The binder covers a patch of β-strands, flanked by loops and a short helical stretch, on a bacterial type II toxin-antitoxin system toxin of the RelE/ParE family. The surface mixes aromatic and other nonpolar side chains with positively charged ones. All structures and effects on binding described here are computed by a predictive model, not measured.

Target sequence: MTRRGDRVPRPADPDKWDLFAADNPAGEGWDSLCRSHPSAARAAFDAIQRDPRHRNQRQHPLKGSLGTRSIGGRPLPQWQYEATGGGRIWYCIDDDRHRIWITHAGAAHPKVTE

Starting minibinder, 66 residues: GLEELYEAIMELYRKFGGKMDAEELFKSFIRRNPEIFRKYMGNLSENDAFIYFGEELQKVEEELSQ

Predicted starting complex, target first:
Amino acid sequence: MTRRGDRVPRPADPDKWDLFAADNPAGEGWDSLCRSHPSAARAAFDAIQRDPRHRNQRQHPLKGSLGTRSIGGRPLPQWQYEATGGGRIWYCIDDDRHRIWITHAGAAHPKVTE
Amino acid sequence: GLEELYEAIMELYRKFGGKMDAEELFKSFIRRNPEIFRKYMGNLSENDAFIYFGEELQKVEEELSQ
């Protein structure tokens, strides 16, 4: 029972996706993005969590060979979210588990294009 | 500049596209093209290098699938 002075709990959202790191390098990239661009990382997290299949200029499926990636032996669709400033987040959509697997997160473009 | 990277990826894709997934292609690219890898991706993390490779791979696939 929530009482006077208590923090009120955030209600569960059954449509909300859970975000996980697919491997240690992806987790390291995510942590680095959160440190360098915290507002952009939060915006990306919220957008992906709410609707991983939303399409716009920043959020769309990857093409060709990158359009799928194996997670736990299962081929899953892979998407890109372009964070502010040229950052990239790649993620797979796992409908069976209602889960998102972050496969890459980084803020830097290659040096030769700078 | 970037033309030599694109051409190296195109040559790899002509040999192994459809036979290897993108991660396998990336590992093969590094093994076959260590000087190009060092020149364009040597200072990048593995994840950032794979992203750069993947962006070029998408361009190659689009070119060759037409």
């Amino acid at each position: 029972m929530t009482r006077r002075g208590d923090r009120v709990p955030r209600p569960a959202d059954p449509d909300k996706w859970d975000l996980f790191a697919a491997d240690n390098p992806a987790g390291e990239g995510w942590d680095s993005l959160c440190r360098s661009h915290p507002s952009a990382a939060r915006a990306a997290f919220d957008a992906i969590q709410r609707d991983p299949r939303h399409r716009n200029q920043r959020q769309h499926p990857l093409k060709g060979s990158l359009g799928t990636r194996s997670i736990g032996g299962r081929p899953l669709p892979q998407w890109q979210y372009e964070a502010t400033g040229g950052g990239r987040i790649w993620y797979c959509i796992d409908d069976d588990r209602h889960r998102i697997w972050i496969t890459h997160a980084g803020a830097a473009h290659p040096k030769v294009t700078e | 500049g970037l033309e030599e990277l694109y051409e190296a990826i195109m040559e790899l894709y002509r040999k192994f596209g459809g036979k290897m997934d993108a991660e396998e292609l990336f590992k093969s690219f590094i093994r076959r093209n260590p000087e190009i890898f060092r020149k364009y991706m040597g200072n990048l993390s593995e994840n950032d290098a794979f992203i750069y490779f993947g962006e070029e791979l998408q361009k190659v696939e689009e070119e060759l699938s037409q």

Helix 4 of the binder supplies most of the starting interface. Its Asn47, Phe50 and Ile51 lie over the target's strand residues Arg88, Trp90 and His104, and its Glu55 forms a salt bridge with Arg88. Farther along, Gln58 and Glu61 meet the target segment from Lys63 to Leu66. On binder helix 2, Ala22 touches target Leu66 and Glu23 pairs with target Arg69. Binder Leu44 and Tyr52 rest against target Pro110, and binder Leu2 and Tyr40 against target Val112. Each trial is compared with the reference, meaning the best design so far.

## Trial 1: position 51

The variant with methionine in place of Ile51, set against the starting design, is predicted to be a stronger binder. On helix 4, isoleucine lies against target Arg88, Trp90 and His104. Methionine keeps these partners and also reaches target Ala105, so its longer, unbranched side chain probably follows the strand surface more closely. Met51 is carried forward.

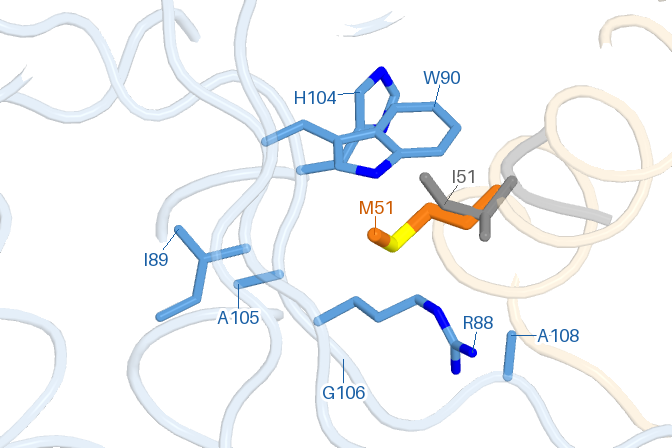
Methionine (orange) in place of Ile51 (gray), with target residues in blue, including Arg88, Trp90, His104 and Ala105. Each close-up shows one of several predicted models, with close polar atoms joined by dashes; the text goes by what most predictions agree on, which may be fewer bonds.

## Trial 2: positions 20, 47 and 48

Leucine in place of Met20, serine in place of Asn47 and glutamate in place of Asp48 amount to a predicted improvement. Position 20, in a loop, has no lasting target contact in either form. On helix 4, Asn47 hydrogen-bonds to target His104 and the Ala105 backbone, whereas serine rests against His104 and bonds to the backbone of target Pro25. Asp48 touches target Ala108, while the longer glutamate lies on target Gly106 and hydrogen-bonds to the Ala107 backbone. Binder Glu61 loses its contact with target Gly64.

The rearranged hydrogen bonds may explain the gain, but no single substitution can be credited. All three enter the reference.

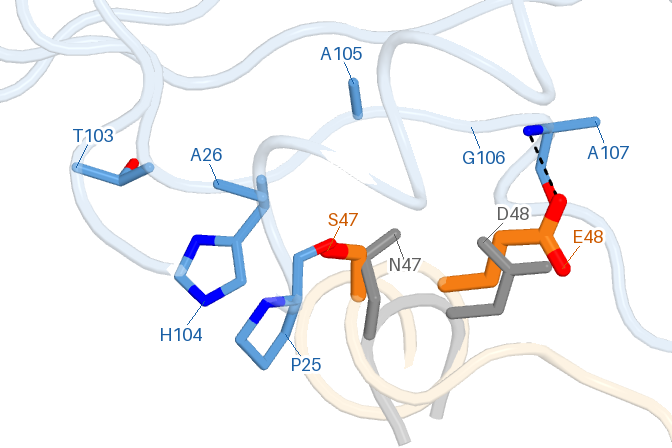
Serine in place of Asn47 and glutamate in place of Asp48, with target Pro25, His104, Gly106 and Ala107.

## Trial 3: position 50

The model indicates that methionine in place of Phe50 strengthens the interface. Phenylalanine on helix 4 contacts target Leu66, Trp90 and His104, and methionine retains only Trp90 and His104. Meanwhile, binder Glu23 gains packing against target Arg69 and a hydrogen bond to His104. Exchanging a rigid ring for a flexible chain may let helix 2 settle more favorably on the target. Met50 is carried forward.

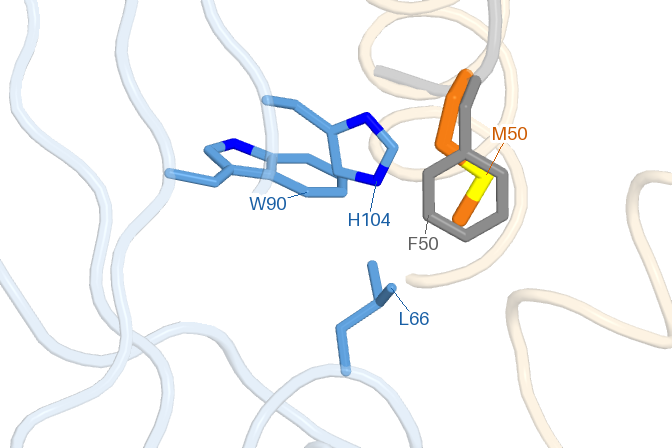
Methionine in place of Phe50, with target Leu66, Trp90 and His104.

## Trial 4: position 3

Introducing lysine in place of Glu3 leaves the reference's predicted grip about unchanged. This helix 1 glutamate has no regular target partner, and lysine only grazes target Glu114. The charge reversal seems too peripheral to matter, and it is not kept.

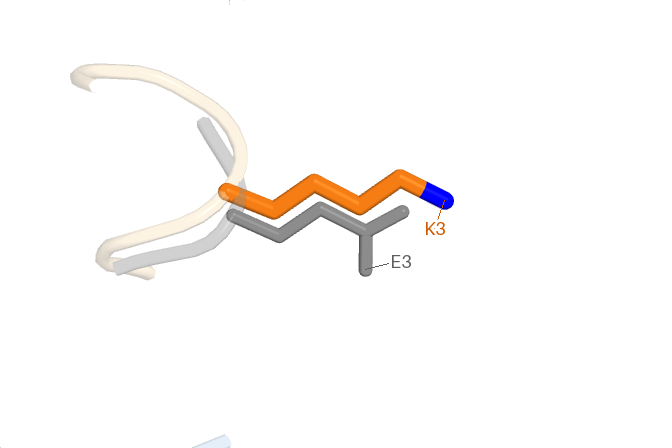
Lysine in place of Glu3, with no target residue near enough to be drawn.

## Trial 5: position 46

The binder bearing aspartate in place of Glu46 performs like the reference in the model. On helix 4, glutamate rests against target Pro25, which the shorter aspartate hardly reaches. Contacts appear between binder Leu2 and target Val112, and between binder Ala22 and target Ser65, without a net benefit. Glu46 stays.

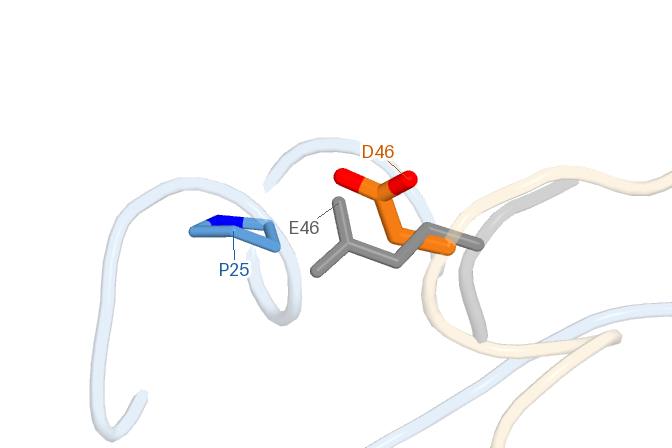
Aspartate in place of Glu46, beside target Pro25.

## Trial 6: positions 46, 47 and 61

With arginine in place of each of Glu46, Ser47 and Glu61, predicted binding falls far below that of the reference. In the reference, Glu46 touches target Pro25, Ser47 now hydrogen-bonds to target His104 and sits against Ala105, and Glu61 hydrogen-bonds to the side chain and backbone of target Ser65.

The variant cannot be placed reliably, so its contacts are unknown. Arginine may be too large for the space serine occupies, and added positive charge on helix 4 may suit this basic surface poorly. The reference stands.

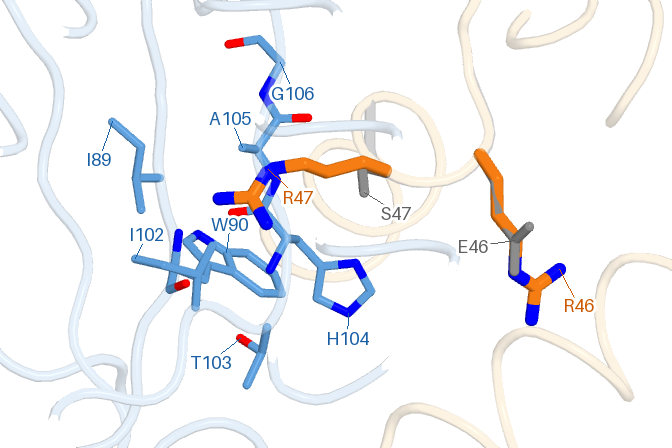
Arginine in place of Ser47 and of Glu46, overlaid on the reference pose, with target Trp90, His104 and Ala105.

## Trial 7: position 48

Set against the reference, the variant with proline in place of Glu48 is predicted to be a far weaker binder. Glutamate lies on target Gly106 and bonds to the Ala107 backbone, but the variant yields no dependable bound arrangement. Proline's side chain cannot form that hydrogen bond, and its ring might also distort helix 4. Glu48 is retained.

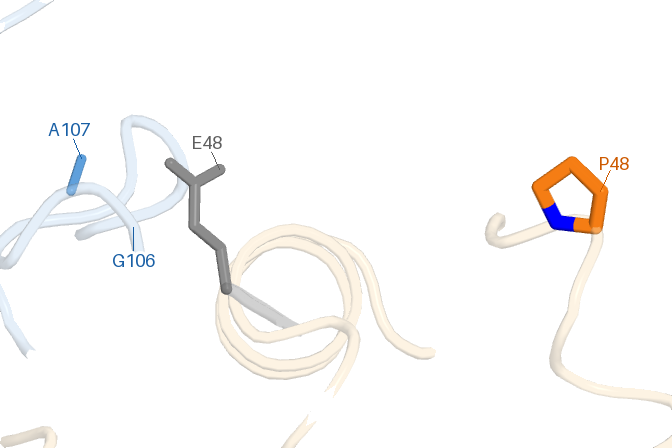
Proline in place of Glu48, overlaid on the reference pose, with target Gly106 and Ala107.

## Trial 8: positions 22, 57 and 58

Lysine in place of Ala22, histidine in place of Leu57 and arginine in place of Gln58 add up to a large predicted setback. Ala22 on helix 2 and Gln58 on helix 4 both touch target Leu66. Gln58 also lies against target Lys63 and bonds to its backbone, while Leu57 only brushes target Ser65. The variant's position on the target is uncertain. Long cationic side chains could crowd Leu66 or repel Lys63, though their effects are not separated. None is kept.

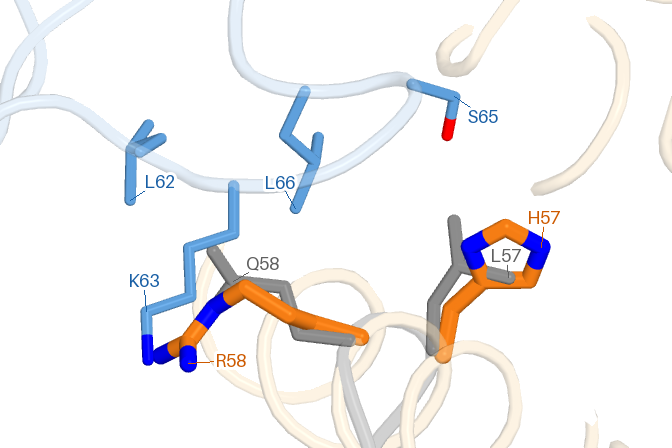
Arginine in place of Gln58 and histidine in place of Leu57, overlaid on the reference pose, with target Lys63, Ser65 and Leu66.

## Trial 9: positions 44, 61 and 62

According to the model, lysine in place of Leu44, with leucine in place of both Glu61 and Glu62, greatly weakens the interface. The loop residue Leu44 normally rests on target Pro110, while on helix 4 Glu61 hydrogen-bonds to target Ser65 and Glu62 forms a salt bridge with target Lys63. None of the replacements holds a target contact, and binder Ala22 leaves target Leu66.

Binder Lys27 gains a salt bridge to target Asp23, and binder Met51 gains a backbone hydrogen bond with target Arg88 and contact with Ile89. This suggests a shifted binder whose new contacts do not make up for the losses. The reference is unchanged.

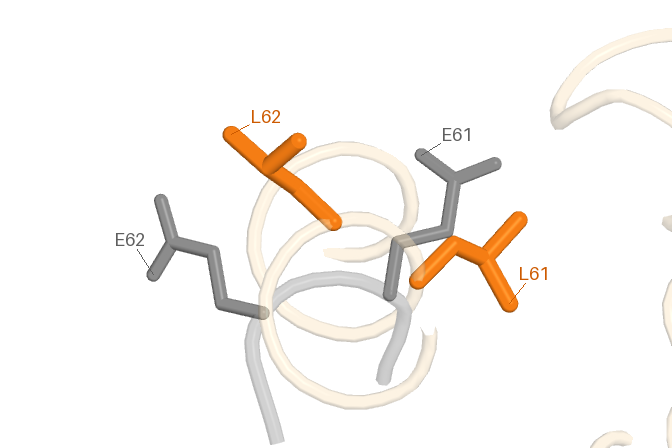
Leucine in place of Glu61 and of Glu62, with the reference binder overlaid on the new pose and no target residue near enough to be drawn.

## Trial 10: positions 22, 39 and 51

Introducing glutamate in place of Ala22, arginine in place of Lys39 and glutamine in place of Met51 greatly loosens the predicted grip. In the reference, Ala22 meets target Leu66, Lys39 on helix 3 skims target Val112, and Met51 covers the strand patch around target Trp90. No reliable complex emerges for the variant. Putting polar groups at the nonpolar contacts of positions 22 and 51 is a plausible cause, but neither change is isolated. All three are dropped.

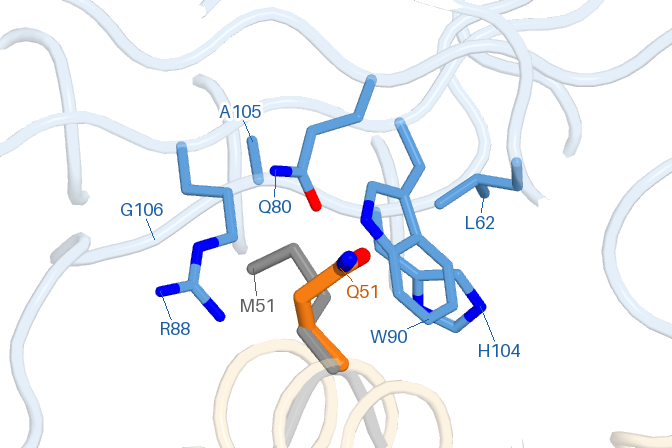
Glutamine in place of Met51, overlaid on the reference pose, with target Arg88, Trp90, His104 and Ala105.

## Trial 11: position 46

The binder bearing arginine in place of Glu46 is predicted to perform like the reference. The contact with target Pro25 disappears, and binder Ala22 gains one with target Ser65. Together with trial 5, this suggests that packing against Pro25 is dispensable. It also points to position 47, position 61 or the combination of changes as the source of the loss in trial 6. Glu46 stays.

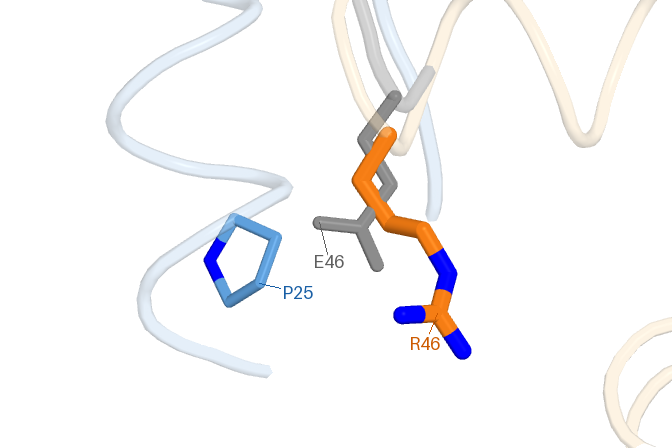
Arginine in place of Glu46, with target Pro25.

## Trial 12: positions 40, 51 and 58

With methionine in place of Tyr40, tyrosine in place of Met51 and aspartate in place of Gln58, computed binding trails the reference by a wide margin. Tyr40 on helix 3 scarcely meets target Val112, whereas Met51 lies on the target strands and Gln58 engages target Lys63 and Leu66. The variant's contacts cannot be assigned with confidence. A stiff tyrosine ring may fit poorly where methionine bends, and aspartate may be too short to replace glutamine. The reference stands.

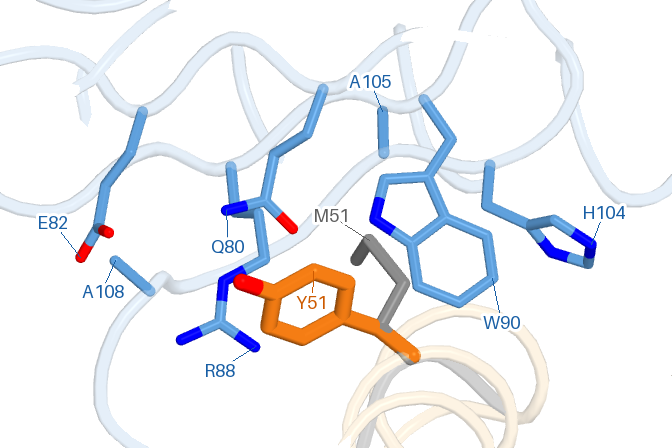
Tyrosine in place of Met51, overlaid on the reference pose, with target Arg88, Trp90 and His104.

## Trial 13: positions 55, 58 and 62

The variant with proline in place of Glu55, arginine in place of Gln58 and aspartate in place of Glu62 is expected to be a much weaker binder than the reference. Glu55 and Glu62 form salt bridges with target Arg88 and Lys63 respectively, and Gln58 bonds to the Lys63 backbone. The model finds no convincing placement for the variant. Proline removes a charge and probably disrupts the middle of helix 4, although the other substitutions may also contribute. None is carried forward.

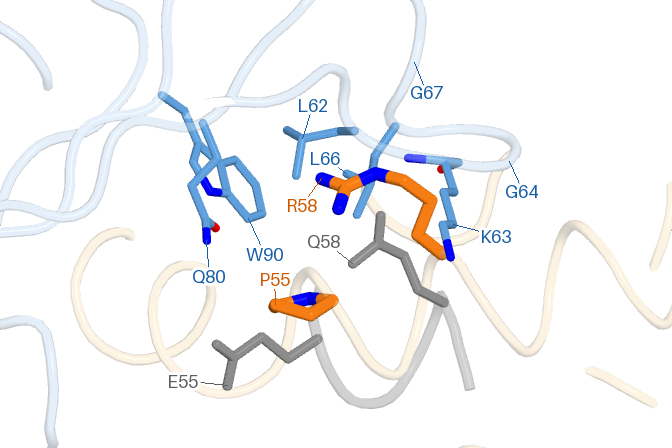
Arginine in place of Gln58 and proline in place of Glu55, overlaid on the reference pose, with target Lys63, Leu66 and Trp90.

## Trial 14: position 40

Putting tryptophan in place of Tyr40 leaves the modelled grip much as it is. Tyrosine makes only glancing contact with target Val112, and tryptophan makes none that persists. The larger ring apparently finds nothing more to cover from helix 3, and Tyr40 is retained.

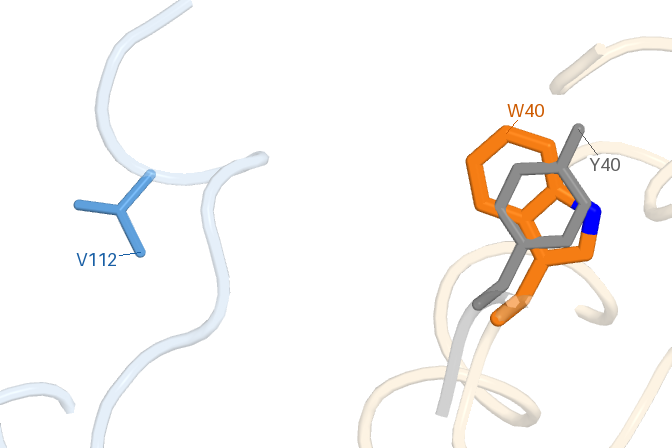
Tryptophan in place of Tyr40, with target Val112.

## Trial 15: position 44

The binder bearing glutamine in place of Leu44 is predicted to underperform the reference severely. Leucine, in the loop before helix 4, sits against the nonpolar ring of target Pro110, and with glutamine the binder has no well-defined position on the target. Glutamine is similar in size but polar, so the loss probably reflects a need for hydrophobic packing, either against the target or in support of the loop itself. Leu44 stays.

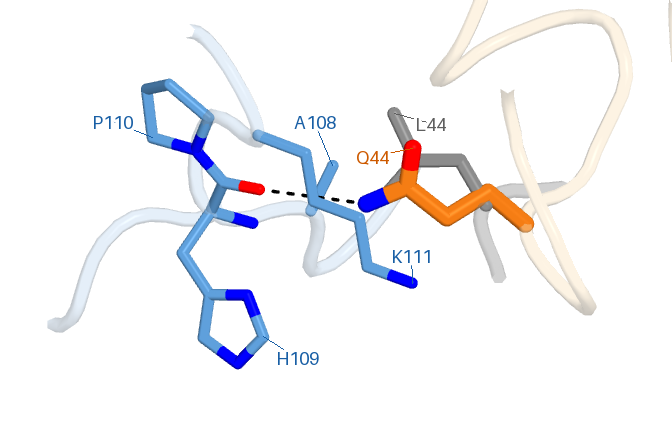
Glutamine in place of Leu44, with target Ala108, His109, Pro110 and Lys111.

## Trial 16: positions 48, 50 and 51

With leucine in place of both Glu48 and Met50, and tryptophan in place of Met51, predicted binding falls far short of the reference. The original residues supply the hydrogen bond to the target's Ala107 backbone and the packing over its Trp90 and His104. The variant gives no trustworthy contacts to compare. All the replacements are hydrophobic, which suggests that nonpolar bulk cannot stand in for shape and hydrogen bonding on this part of helix 4. The substitutions are dropped.

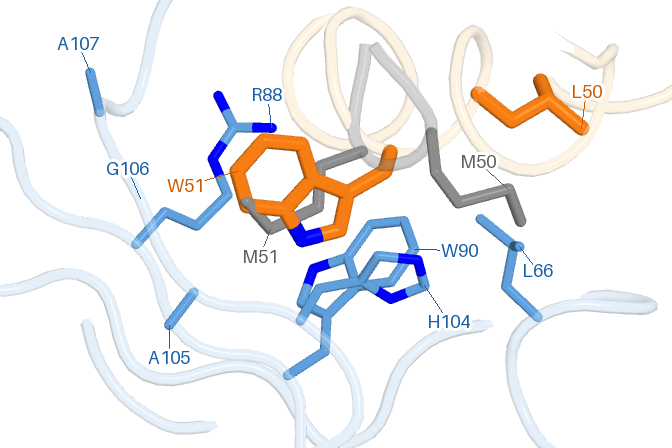
Tryptophan in place of Met51 and leucine in place of Met50, with target Leu66, Arg88, Trp90 and His104.

## Trial 17: position 44

With tyrosine in place of Leu44, computed binding parallels the reference. This loop position exchanges its contact with target Pro110 for one with the neighboring His109. Unlike glutamine, tyrosine offers a broad nonpolar face, which may be why it is tolerated. Leu44 is retained.

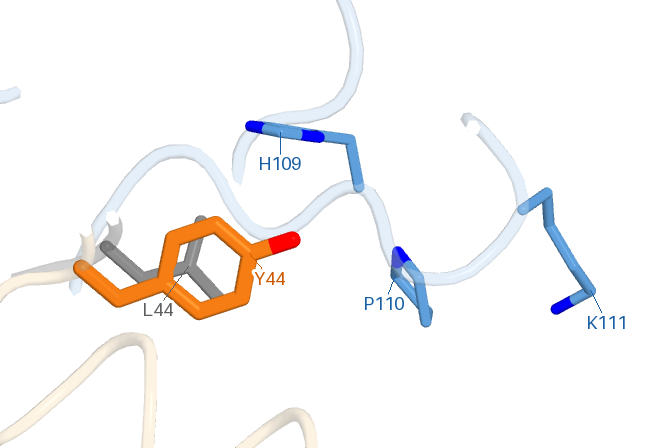
Tyrosine in place of Leu44, with target His109, Pro110 and Lys111.

## The resulting design

The best design is the one from trial 3, which carries Leu20, Ser47, Glu48, Met50 and Met51. It is predicted to bind far better than the starting design, and its interface is modelled with confidence.

Final sequence: GLEELYEAIMELYRKFGGKLDAEELFKSFIRRNPEIFRKYMGNLSESEAMMYFGEELQKVEEELSQ

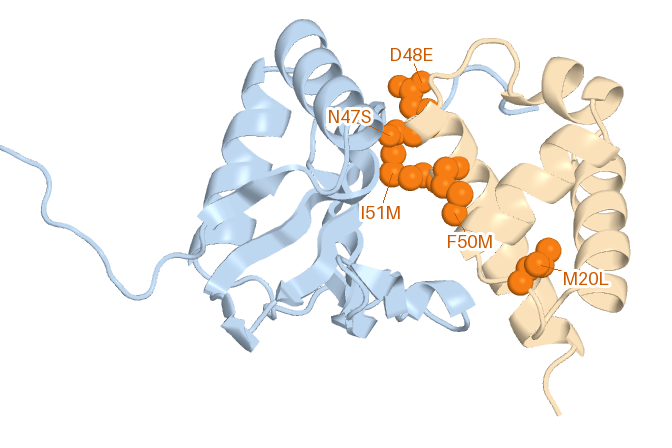
The whole final complex, with the target in pale blue, the binder in pale orange and side chains that differ from the start as orange spheres.

## What the predictions favor

The predictions favor a helix that lays flexible, nonpolar side chains over target Trp90 and His104. Methionines at binder positions 50 and 51 each improve predicted binding as single substitutions. Binder position 44 appears to need a substantial nonpolar surface near target Pro110, which leucine or tyrosine provides.

Polar contacts surround this center. In the favored design, Glu48 bonds to the target's Ala107 backbone, a small Ser47 to target His104, Gln58 to the target's Lys63 backbone and Glu61 to target Ser65. Binder Glu23, Glu55 and Glu62 pair with target Arg69, Arg88 and Lys63 respectively, and a compact Ala22 sits against target Leu66. Support for most of these comes from contacts and combined substitutions, so their individual importance is less certain. Binder positions 3, 40 and 46 tolerate the single substitutions tried, without gain.

The predictions argue most directly against glutamine at position 44 and proline at position 48. More tentatively, they disfavor proline in the middle of helix 4, polar or bulky aromatic residues at position 51, and cationic or nonpolar replacements for the polar side chains that bond to this positively charged surface.